User: The site on the dehydratase medium subunit from Bacillota mixes hydrophobic side chains on strands and helices with loops rich in charged residues. How can a nanobody cover the greasy parts while satisfying the polar groups beside them?

Target sequence: MEGSNTVIDNRPSVKVFYDCDHLSEADFVSVLLGIEEEGIPYDVQAEHCSSVLELAHNASLNSRLGVGVGISKEGIVLQHEKLDKAAPLFKIKLYQTELFRKIGANAARLVKKMPFKVLD

Starting nanobody: EVQLVESGGGLVQPGGSLTLSCAASGFTSDAAMMAWYRQAPGKKRELVAAIIDGIGPIYMDSVKGRFTISRDNAKNSVYLQMNSLRAEDTAVYYCARTGYFGSGEPSWGQGTLVTVSS

Folding the sequences together gives this model.
């Protein structure tokens, strides 16, 4: 298991789960920068899962802030724990790298209840 | 089955106002989220504003201060008050209802057109 804290995970944080079979953290560092710039803690966790919806859903359930980001070759999904897996708040494609920082910021803004950045 | 019906769209001048309404009918469980989305020509559908249970109203930056989402649980309805409208707000506006974990895909209305033009 790589990435974030694996022993005691008591801090409230946004969880970022990614498909480590096809991606590395270098592939989505701008998402993490977006979360960090908004001042919200995050933890990254490698998963053996290619379903971006499943990754985001599980990340949101694992987060004590109720906010998860899933990342795979299918794209990047921002999700809240209360919402059904099939109904994510935001989804972008992995090739839309100019939006990575914004979707990361929106994960933090969901925590802070601040207006979302437009993802066009 | 849940049916969502949007109303209130129309043609309006820049700087004008409209109120969109969305009524839900049929068998419903409690909603985790009620939201407005919009789709401009040639663009993907995007979130505009949402009320997520326990969190309250959340808006896109582009509409902050101009749009207000509200919900009337007694009427099973959600509203979008749109002020200071701009040409870039032109879109079909859709109401969406998302259930809690395990409830499946969101329910969508058929949409109502808002055109902001001189």
């Amino acid at each position: 298991m790589e990435g974030s804290n694996t022993v005691i995970d008591n801090r409230p944080s946004v969880k970022v789960f990614y498909d480590c079979d096809h991606l590395s953290e270098a592939d989505f560092v701008s998402v993490l920068l977006g979360i960090e710039e908004e001042g919200i803690p995050y933890d990254v966790q490698a998963e053996h899962c290619s379903s971006v919806l499943e990754l985001a859903h599980n990340a949101s359930l694992n987060s004590r802030l109720g906010v998860g980001v899933g990342i795979s070759k299918e794209g990047i999904v921002l999700q809240h724990e209360k919402l059904d897996k099939a109904a994510p708040l935001f989804k972008i494609k992995l090739y839309q790298t100019e939006l990575f920082r914004k979707i990361g910021a929106n994960a933090a803004r969901l925590v802070k209840k601040m207006p979302f950045k437009v993802l066009d | 089955e849940v049916q969502l019906v949007e109303s209130g769209g129309g043609l309006v001048q820049p700087g004008g106002s409209l109120t969109l309404s969305c009524a839900a009918s049929g068998f419903t469980s409690d909603a985790a989220m009620m939201a407005w989305y919009r789709q401009a020509p040639g663009k993907k559908r995007e979130l505009v504003a949402a009320i997520i249970d326990g969190i309250g109203p959340i808006y896109m930056d582009s509409v902050k201060g101009r749009f207000t989402i509200s919900r009337d649980n007694a009427k099973n309805s959600v509203y979008l008050q749109m002020n200071s409208l701009r040409a870039e707000d032109t879109a079909v506006y859709y109401c969406a209802r998302t259930g809690y974990f395990g409830s499946g895909e969101p329910s969508w209305g058929q949409g109502t057109l808002v055109t902001v033009s001189s």

Model: It has to fit closely enough to exclude water and replace the hydrogen bonds that water supplied. All the complexes here are computed models, and the outcomes are predictions drawn from them, not measurements. Each mutant is compared with the baseline, meaning the best design so far. Numbering runs sequentially along each chain, without an antibody scheme.

User: In the binder's CDR1, Met33 rests against target Leu83 and Leu89. What does Met33 to Leu do?

Model: The mutant ranks far worse, so Met33 stays. No reliable placement on the target emerges. Leucine is also hydrophobic, but its shorter, branched shape may fail to fit where flexible methionine does.

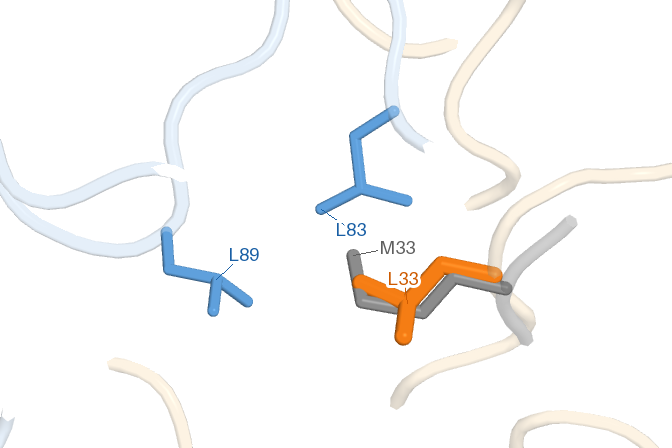
Met33 to Leu overlaid on the baseline pose, with the old side chain gray, the new one orange, and target Leu83 and Leu89 blue. Throughout, dashed lines are the polar contacts of just the one model drawn; the discussion ignores those that don't recur across predictions.

User: Phe101 in CDR3 contacts target His57. How about Phe101 to Arg?

Model: It ranks far better, and Arg101 enters the baseline. Arginine keeps the contact with target His57 and adds Leu61, both helical residues. Its long side chain probably covers more of this surface while leaving the charged tip access to water.

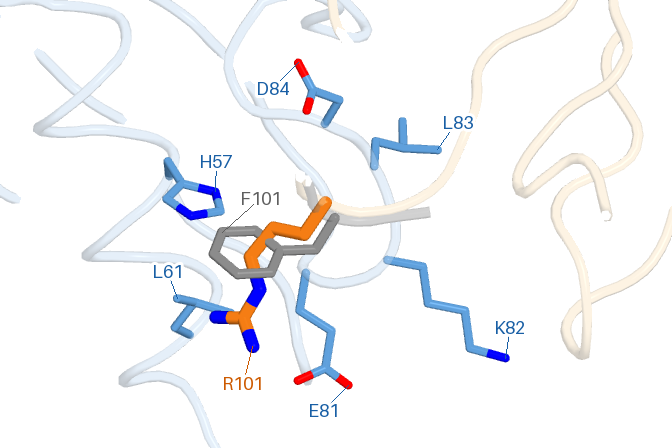
Phe101 to Arg, with target residues including His57 and Leu61.

User: Tyr59 in CDR2 makes a backbone-to-backbone hydrogen bond with target Phe116. What happens with Tyr59 to Phe?

Model: That mutant ranks far worse and is dropped. The bond survives, although a distant one between binder Gly99 and target Asp84 disappears. The local contacts do not explain why removing the hydroxyl costs so much.

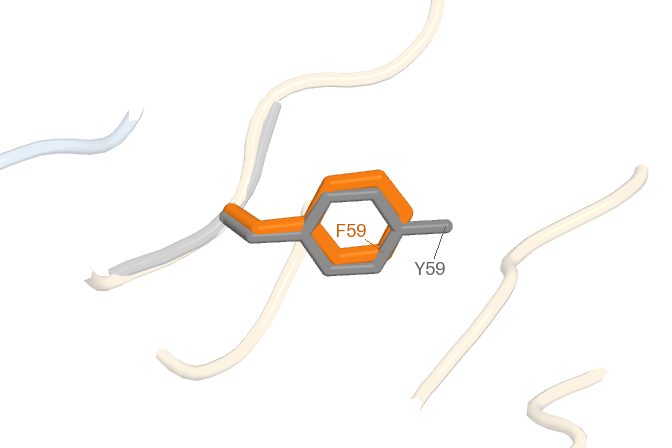
Tyr59 to Phe, with no target residue near enough to draw.

User: And Tyr100 to Phe, in CDR3, where the ring lies against target Lys82?

Model: It ranks worse, so tyrosine remains. Phenylalanine only grazes target Lys82 and Asp84, and a new salt bridge from binder Asp53 to that lysine does not compensate. The hydroxyl may help hold the ring in place on this polar loop.

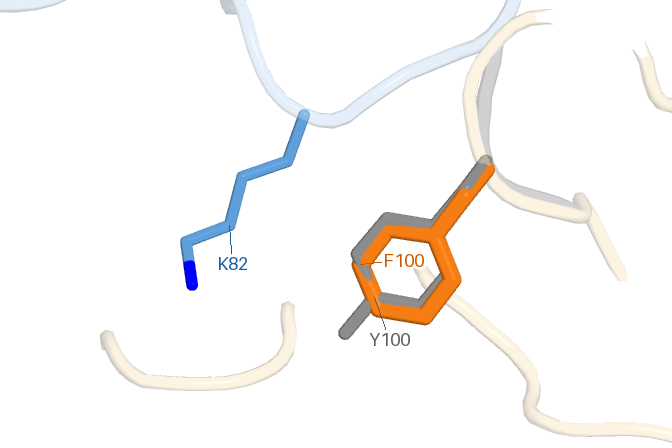
Tyr100 to Phe beside target Lys82.

User: CDR3's Gly102 and Gly104 both hydrogen-bond through their backbones to target Asp84. What about Gly102 to Arg with Gly104 to Asn?

Model: Together they rank far worse, and both glycines stay. The modeled complex is too uncertain to read contacts from. Glycine permits turns that other residues resist, so side chains may distort the loop around the aspartate, though neither mutation can be blamed individually.

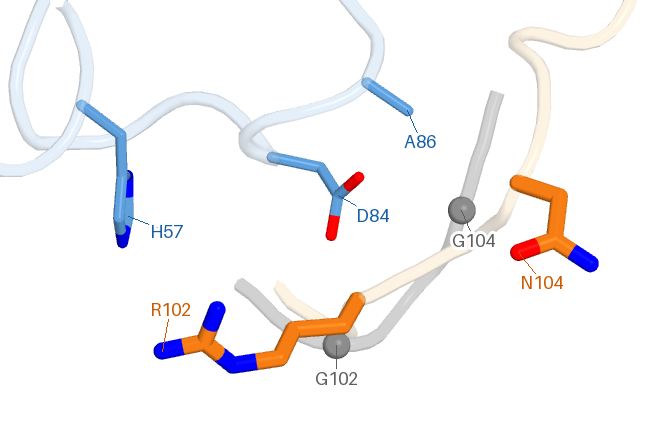
Gly102 to Arg and Gly104 to Asn overlaid on the baseline pose, with target His57, Asp84 and Ala86.

User: In CDR2, the Asp53 backbone hydrogen-bonds to target Lys82, which binder Gly54 just brushes. Suppose we combine Asp53 to Glu and Gly54 to Gln?

Model: The pair ranks worse and is not kept. Gln54 gains a hydrogen bond to target Lys82, but Glu53 loses the backbone bond, and framework Leu47 comes away from target Phe90. The new bond may come at the price of a shifted fit.

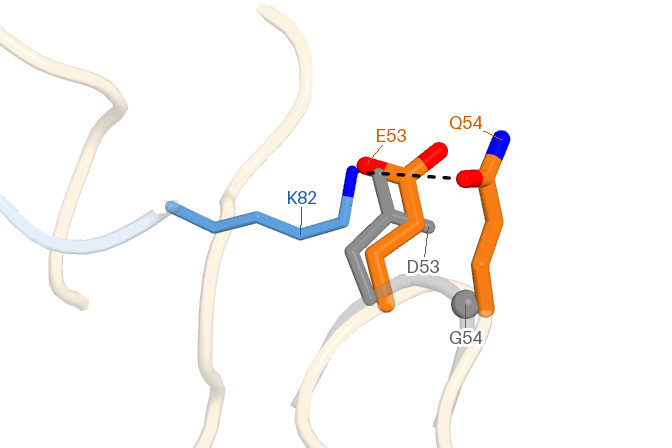
Asp53 to Glu and Gly54 to Gln near target Lys82.

User: Returning to the binder glycines that bond to target Asp84, how do Gly102 to Asn and Gly104 to Met fare?

Model: They rank far worse, leaving the baseline unchanged. No dependable binding arrangement is predicted. Two chemically different pairs now give the same result, which suggests a problem of space or backbone shape.

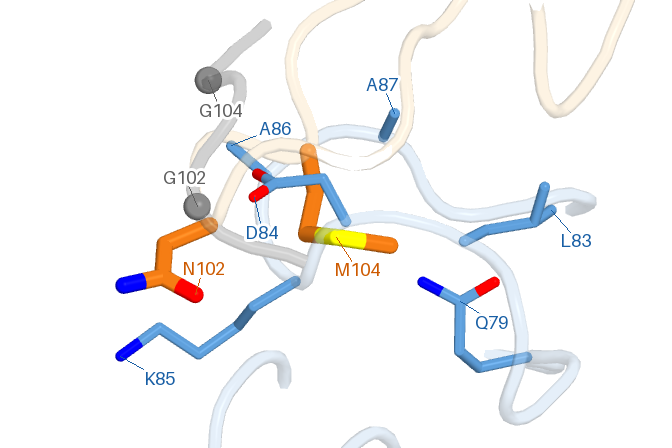
Gly102 to Asn and Gly104 to Met overlaid on the baseline pose, with target residues including Asp84 and Ala86.

User: In CDR3, Thr98 contacts target Leu83 and Ala87, while Glu105 skims target Asp84 and Ala86. What comes of Thr98 to Phe with Glu105 to Gly?

Model: The ranking is about the same, and neither is adopted. Phe98 meets the same partners as threonine, Gly105 makes only marginal contact, and binder Ile52 loses target Leu89. Gains and losses might cancel, or both mutations might matter little.

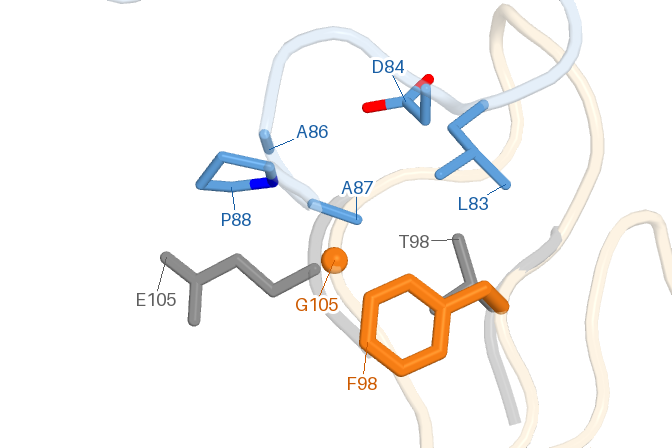
Thr98 to Phe and Glu105 to Gly, with target residues including Leu83, Ala86 and Ala87.

User: What about Met33 to Tyr with Ser103 to His? The methionine sits on target Leu83 and Leu89, and the CDR3 serine's backbone bonds to target Asp84.

Model: This mutant ranks far worse and is set aside. Its position on the target is unresolved. A rigid ring could crowd the leucines, or histidine could disturb the CDR3 turn, but the two effects cannot be separated.

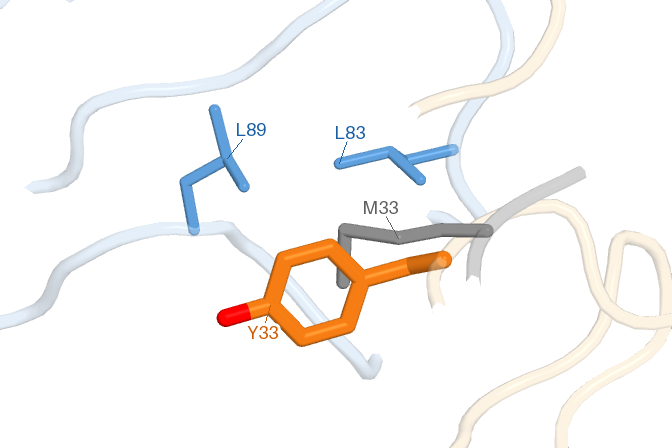
Met33 to Tyr beside target Leu83 and Leu89.

User: Ala32 in CDR1 lightly touches target Lys82 and Leu83. How does Ala32 to Lys rank?

Model: Far worse, so alanine stays. There is no trustworthy complex to inspect, but a long, positive side chain beside target Lys82 plausibly brings both crowding and repulsion.

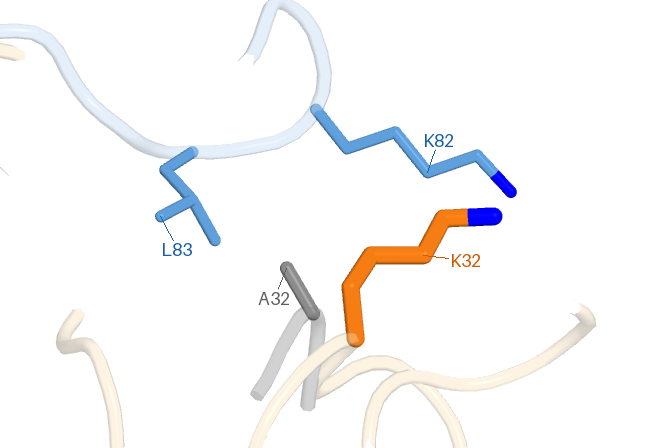
Ala32 to Lys overlaid on the baseline pose, with target Lys82 and Leu83.

User: Take binder Thr98 again, against target Leu83 and Ala87, and binder Glu105, at the fringe of target Asp84 and Ala86. What do Thr98 to Ile and Glu105 to Pro give?

Model: A mutant that ranks better, so both join Arg101 in the baseline. Ile98 keeps threonine's partners and Pro105 settles against target Ala86, although binder Ile52 loses target Leu89. Isoleucine may suit the nonpolar patch, and proline may steady the loop. The credit belongs to the pair.

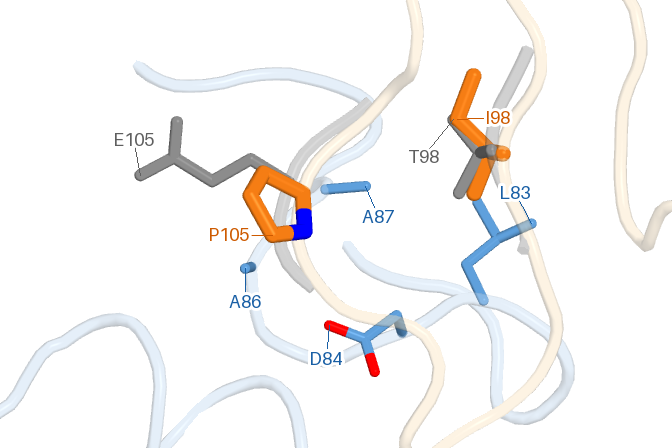
Thr98 to Ile and Glu105 to Pro, with target Leu83, Asp84, Ala86 and Ala87.

User: Binder Ala32 now rests on target Lys82, and binder Pro105 on target Ala86. What follows from Ala32 to Glu plus Pro105 to Val?

Model: The combination ranks far worse and is discarded. It yields no convincing docked structure, even though glutamate could in principle pair with the lysine. Position 32 may lack room for a long side chain of either charge, though losing proline could also be responsible.

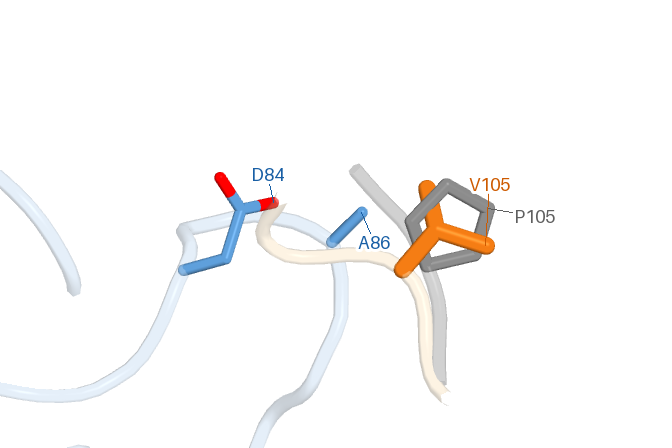
Pro105 to Val overlaid on the baseline pose, with target Asp84 and Ala86.

User: Target Lys82 has a hydrogen bond to the binder's Asp53 backbone and contact with its Tyr100. How about Asp53 to Ile and Tyr100 to Leu?

Model: They rank worse, and the baseline holds. Ile53 lies against the lysine without the hydrogen bond, Leu100 hardly reaches target Lys82 or Asp84, and binder Pro105 loses target Ala86. Aliphatic contact seems a poor substitute for the bond and ring together.

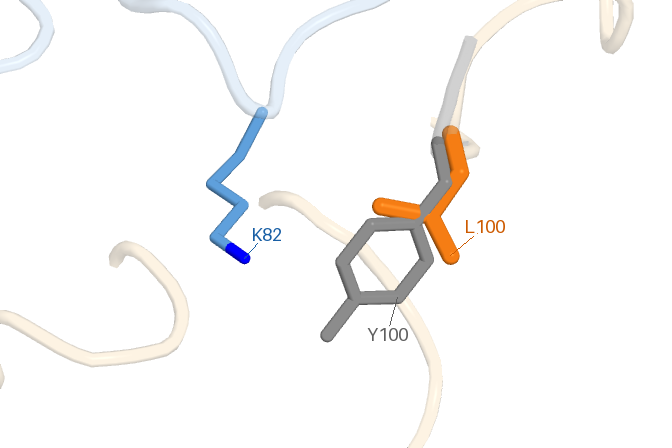
Tyr100 to Leu near target Lys82.

User: Gly99 in CDR3 pairs backbone to backbone with target Asp84, while neighboring Tyr100 leans on target Lys82. What of Gly99 to Ser with Tyr100 to Met?

Model: This pair ranks far worse, so neither carries forward. The prediction cannot place the binder with confidence. Every mutant lacking Tyr100 has fallen behind, so its loss probably contributes, and serine may additionally strain the backbone.

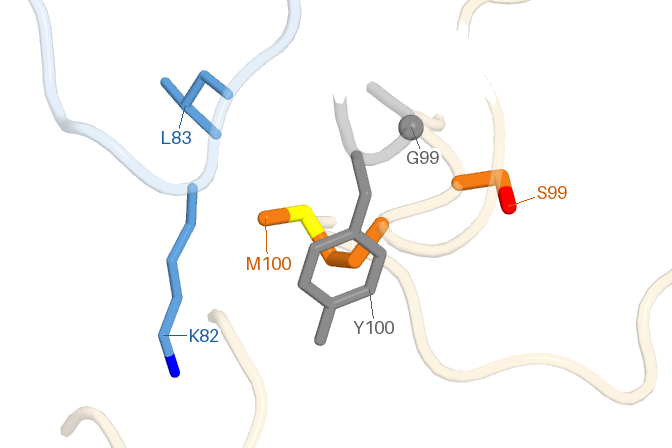
Gly99 to Ser and Tyr100 to Met overlaid on the baseline pose, with target Lys82 and Leu83.

User: What does Gly104 to Asn do alone, given that glycine's backbone bond to target Asp84?

Model: It ranks far worse, and glycine is retained. Asn104 loses the bond and makes only glancing contact with the aspartate, while binder Pro105 separates from target Ala86. This isolates position 104 as sensitive, probably because the turn needs glycine's size or backbone angles.

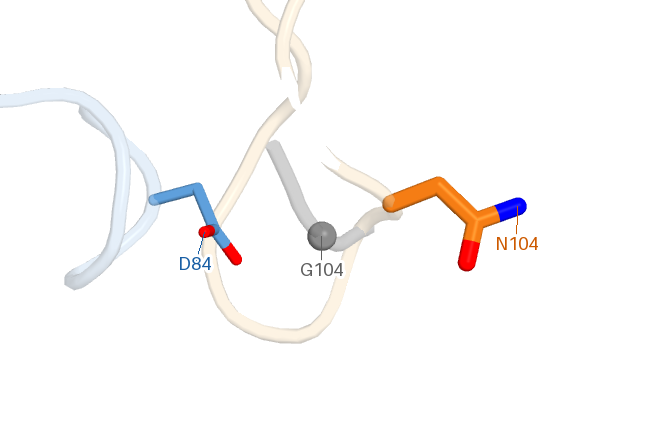
Gly104 to Asn beside target Asp84.

User: In CDR2, Asp53 bonds through its backbone to target Lys82, and Ile58 touches target Phe116. How do Asp53 to Glu and Ile58 to Leu compare?

Model: The mutant ranks better and becomes the baseline. Glu53 preserves the backbone bond, while Leu58 contacts target Lys113 as well as Phe116. Leucine's different branching may let it reach the lysine's hydrocarbon stem. Neither mutation appears alone, however, and Glu53 also occurs in the lower-ranking pair with Gln54.

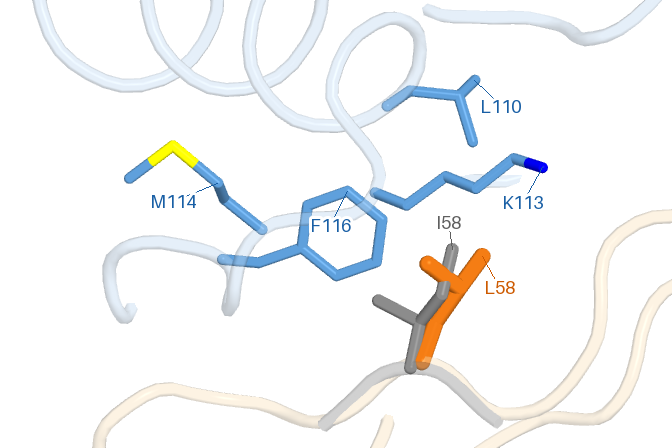
Ile58 to Leu, with target Leu110, Lys113, Met114 and Phe116.

User: CDR2's Ile52 now lies against target Lys82, and binder Ser103 still bonds to target Asp84. What about Ile52 to His with Ser103 to Gly?

Model: That ranks far worse, so both originals stay. The new residues keep those contacts, but their surroundings rearrange. Binder Ala32 and Glu53 lose their interactions with target Lys82, binder Ile55 trades packing on target Lys113 for a backbone hydrogen bond, and binder Leu58 gains target Leu110. Histidine may displace CDR2, or glycine may loosen CDR3.

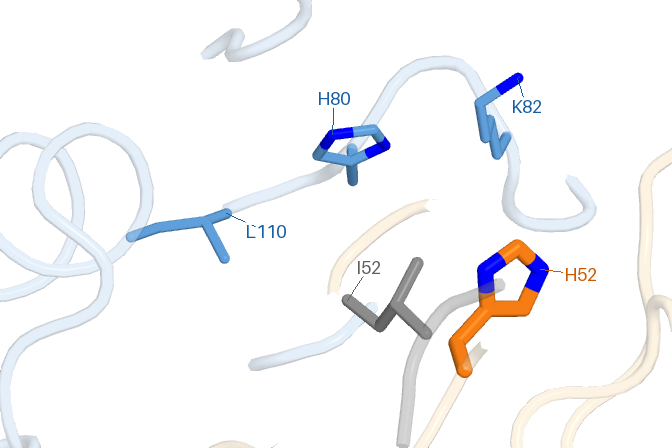
Ile52 to His, with target His80, Lys82 and Leu110.

User: Pro106 in CDR3 sits against target Ala87. What is the effect of Pro106 to Ile?

Model: The rank is essentially unchanged, and proline stays. Isoleucine scarcely meets the alanine, suggesting that this contact contributes little to predicted binding.

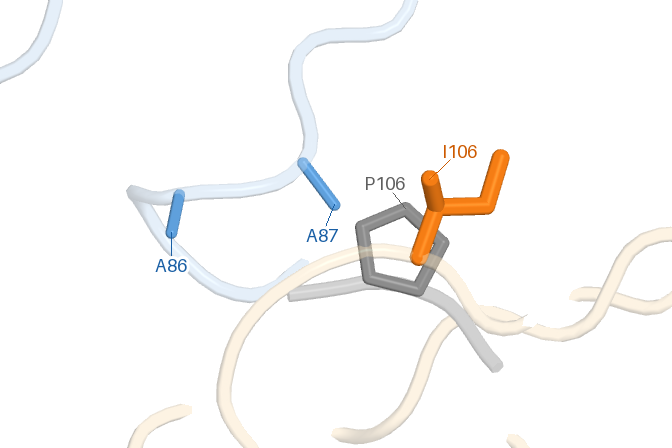
Pro106 to Ile near target Ala86 and Ala87.

User: Which design comes out on top, and what does this target want from a binder?

Model: The best design carries Asp53 to Glu, Ile58 to Leu, Thr98 to Ile, Phe101 to Arg and Glu105 to Pro. It ranks far better than the start, and its interface is predicted with confidence.

Its sequence is: EVQLVESGGGLVQPGGSLTLSCAASGFTSDAAMMAWYRQAPGKKRELVAAIIEGIGPLYMDSVKGRFTISRDNAKNSVYLQMNSLRAEDTAVYYCARIGYRGSGPPSWGQGTLVTVSS

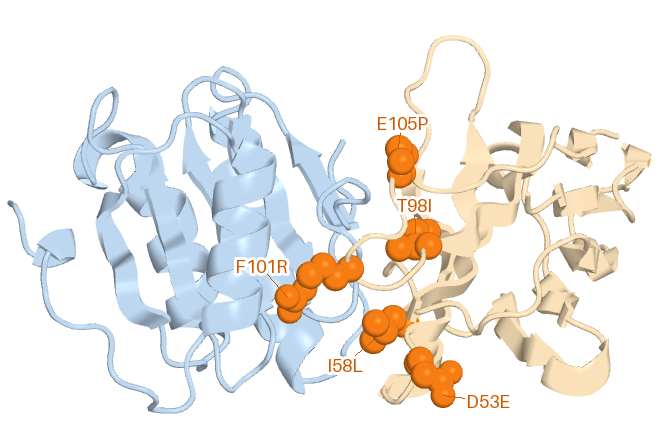
The whole final complex, with the target pale blue, the binder pale orange and side chains that differ from the start as orange spheres.

The predictions favor a CDR3 that holds target Asp84 through backbone hydrogen bonds from Gly99, Gly102, Ser103 and Gly104. The case for glycine is clearest at 104, since the others change only in pairs. Around that turn, they favor Tyr100 against target Lys82, the long Arg101 across target His57 and Leu61, and the nonpolar pair Ile98 and Pro105 over target Leu83, Ala86 and Ala87. Binder position 106 appears more tolerant.

In CDR1, the preference is for small Ala32 and for flexible Met33 on the target's leucines. In CDR2, it is for Tyr59, aliphatic residues at 52 and 58, and a preserved backbone bond from 53 to target Lys82. Framework Leu47 and Met60 cover target Phe90 and Phe116, and binder Asp61 forms a salt bridge with target Arg109, though no mutant tests these positions.

The changes to avoid, by these predictions, are added bulk in the glycine-rich turn, long charged side chains at binder position 32, and replacement of the binder's Met33, Tyr59 or Tyr100, where even close chemical relatives rank worse.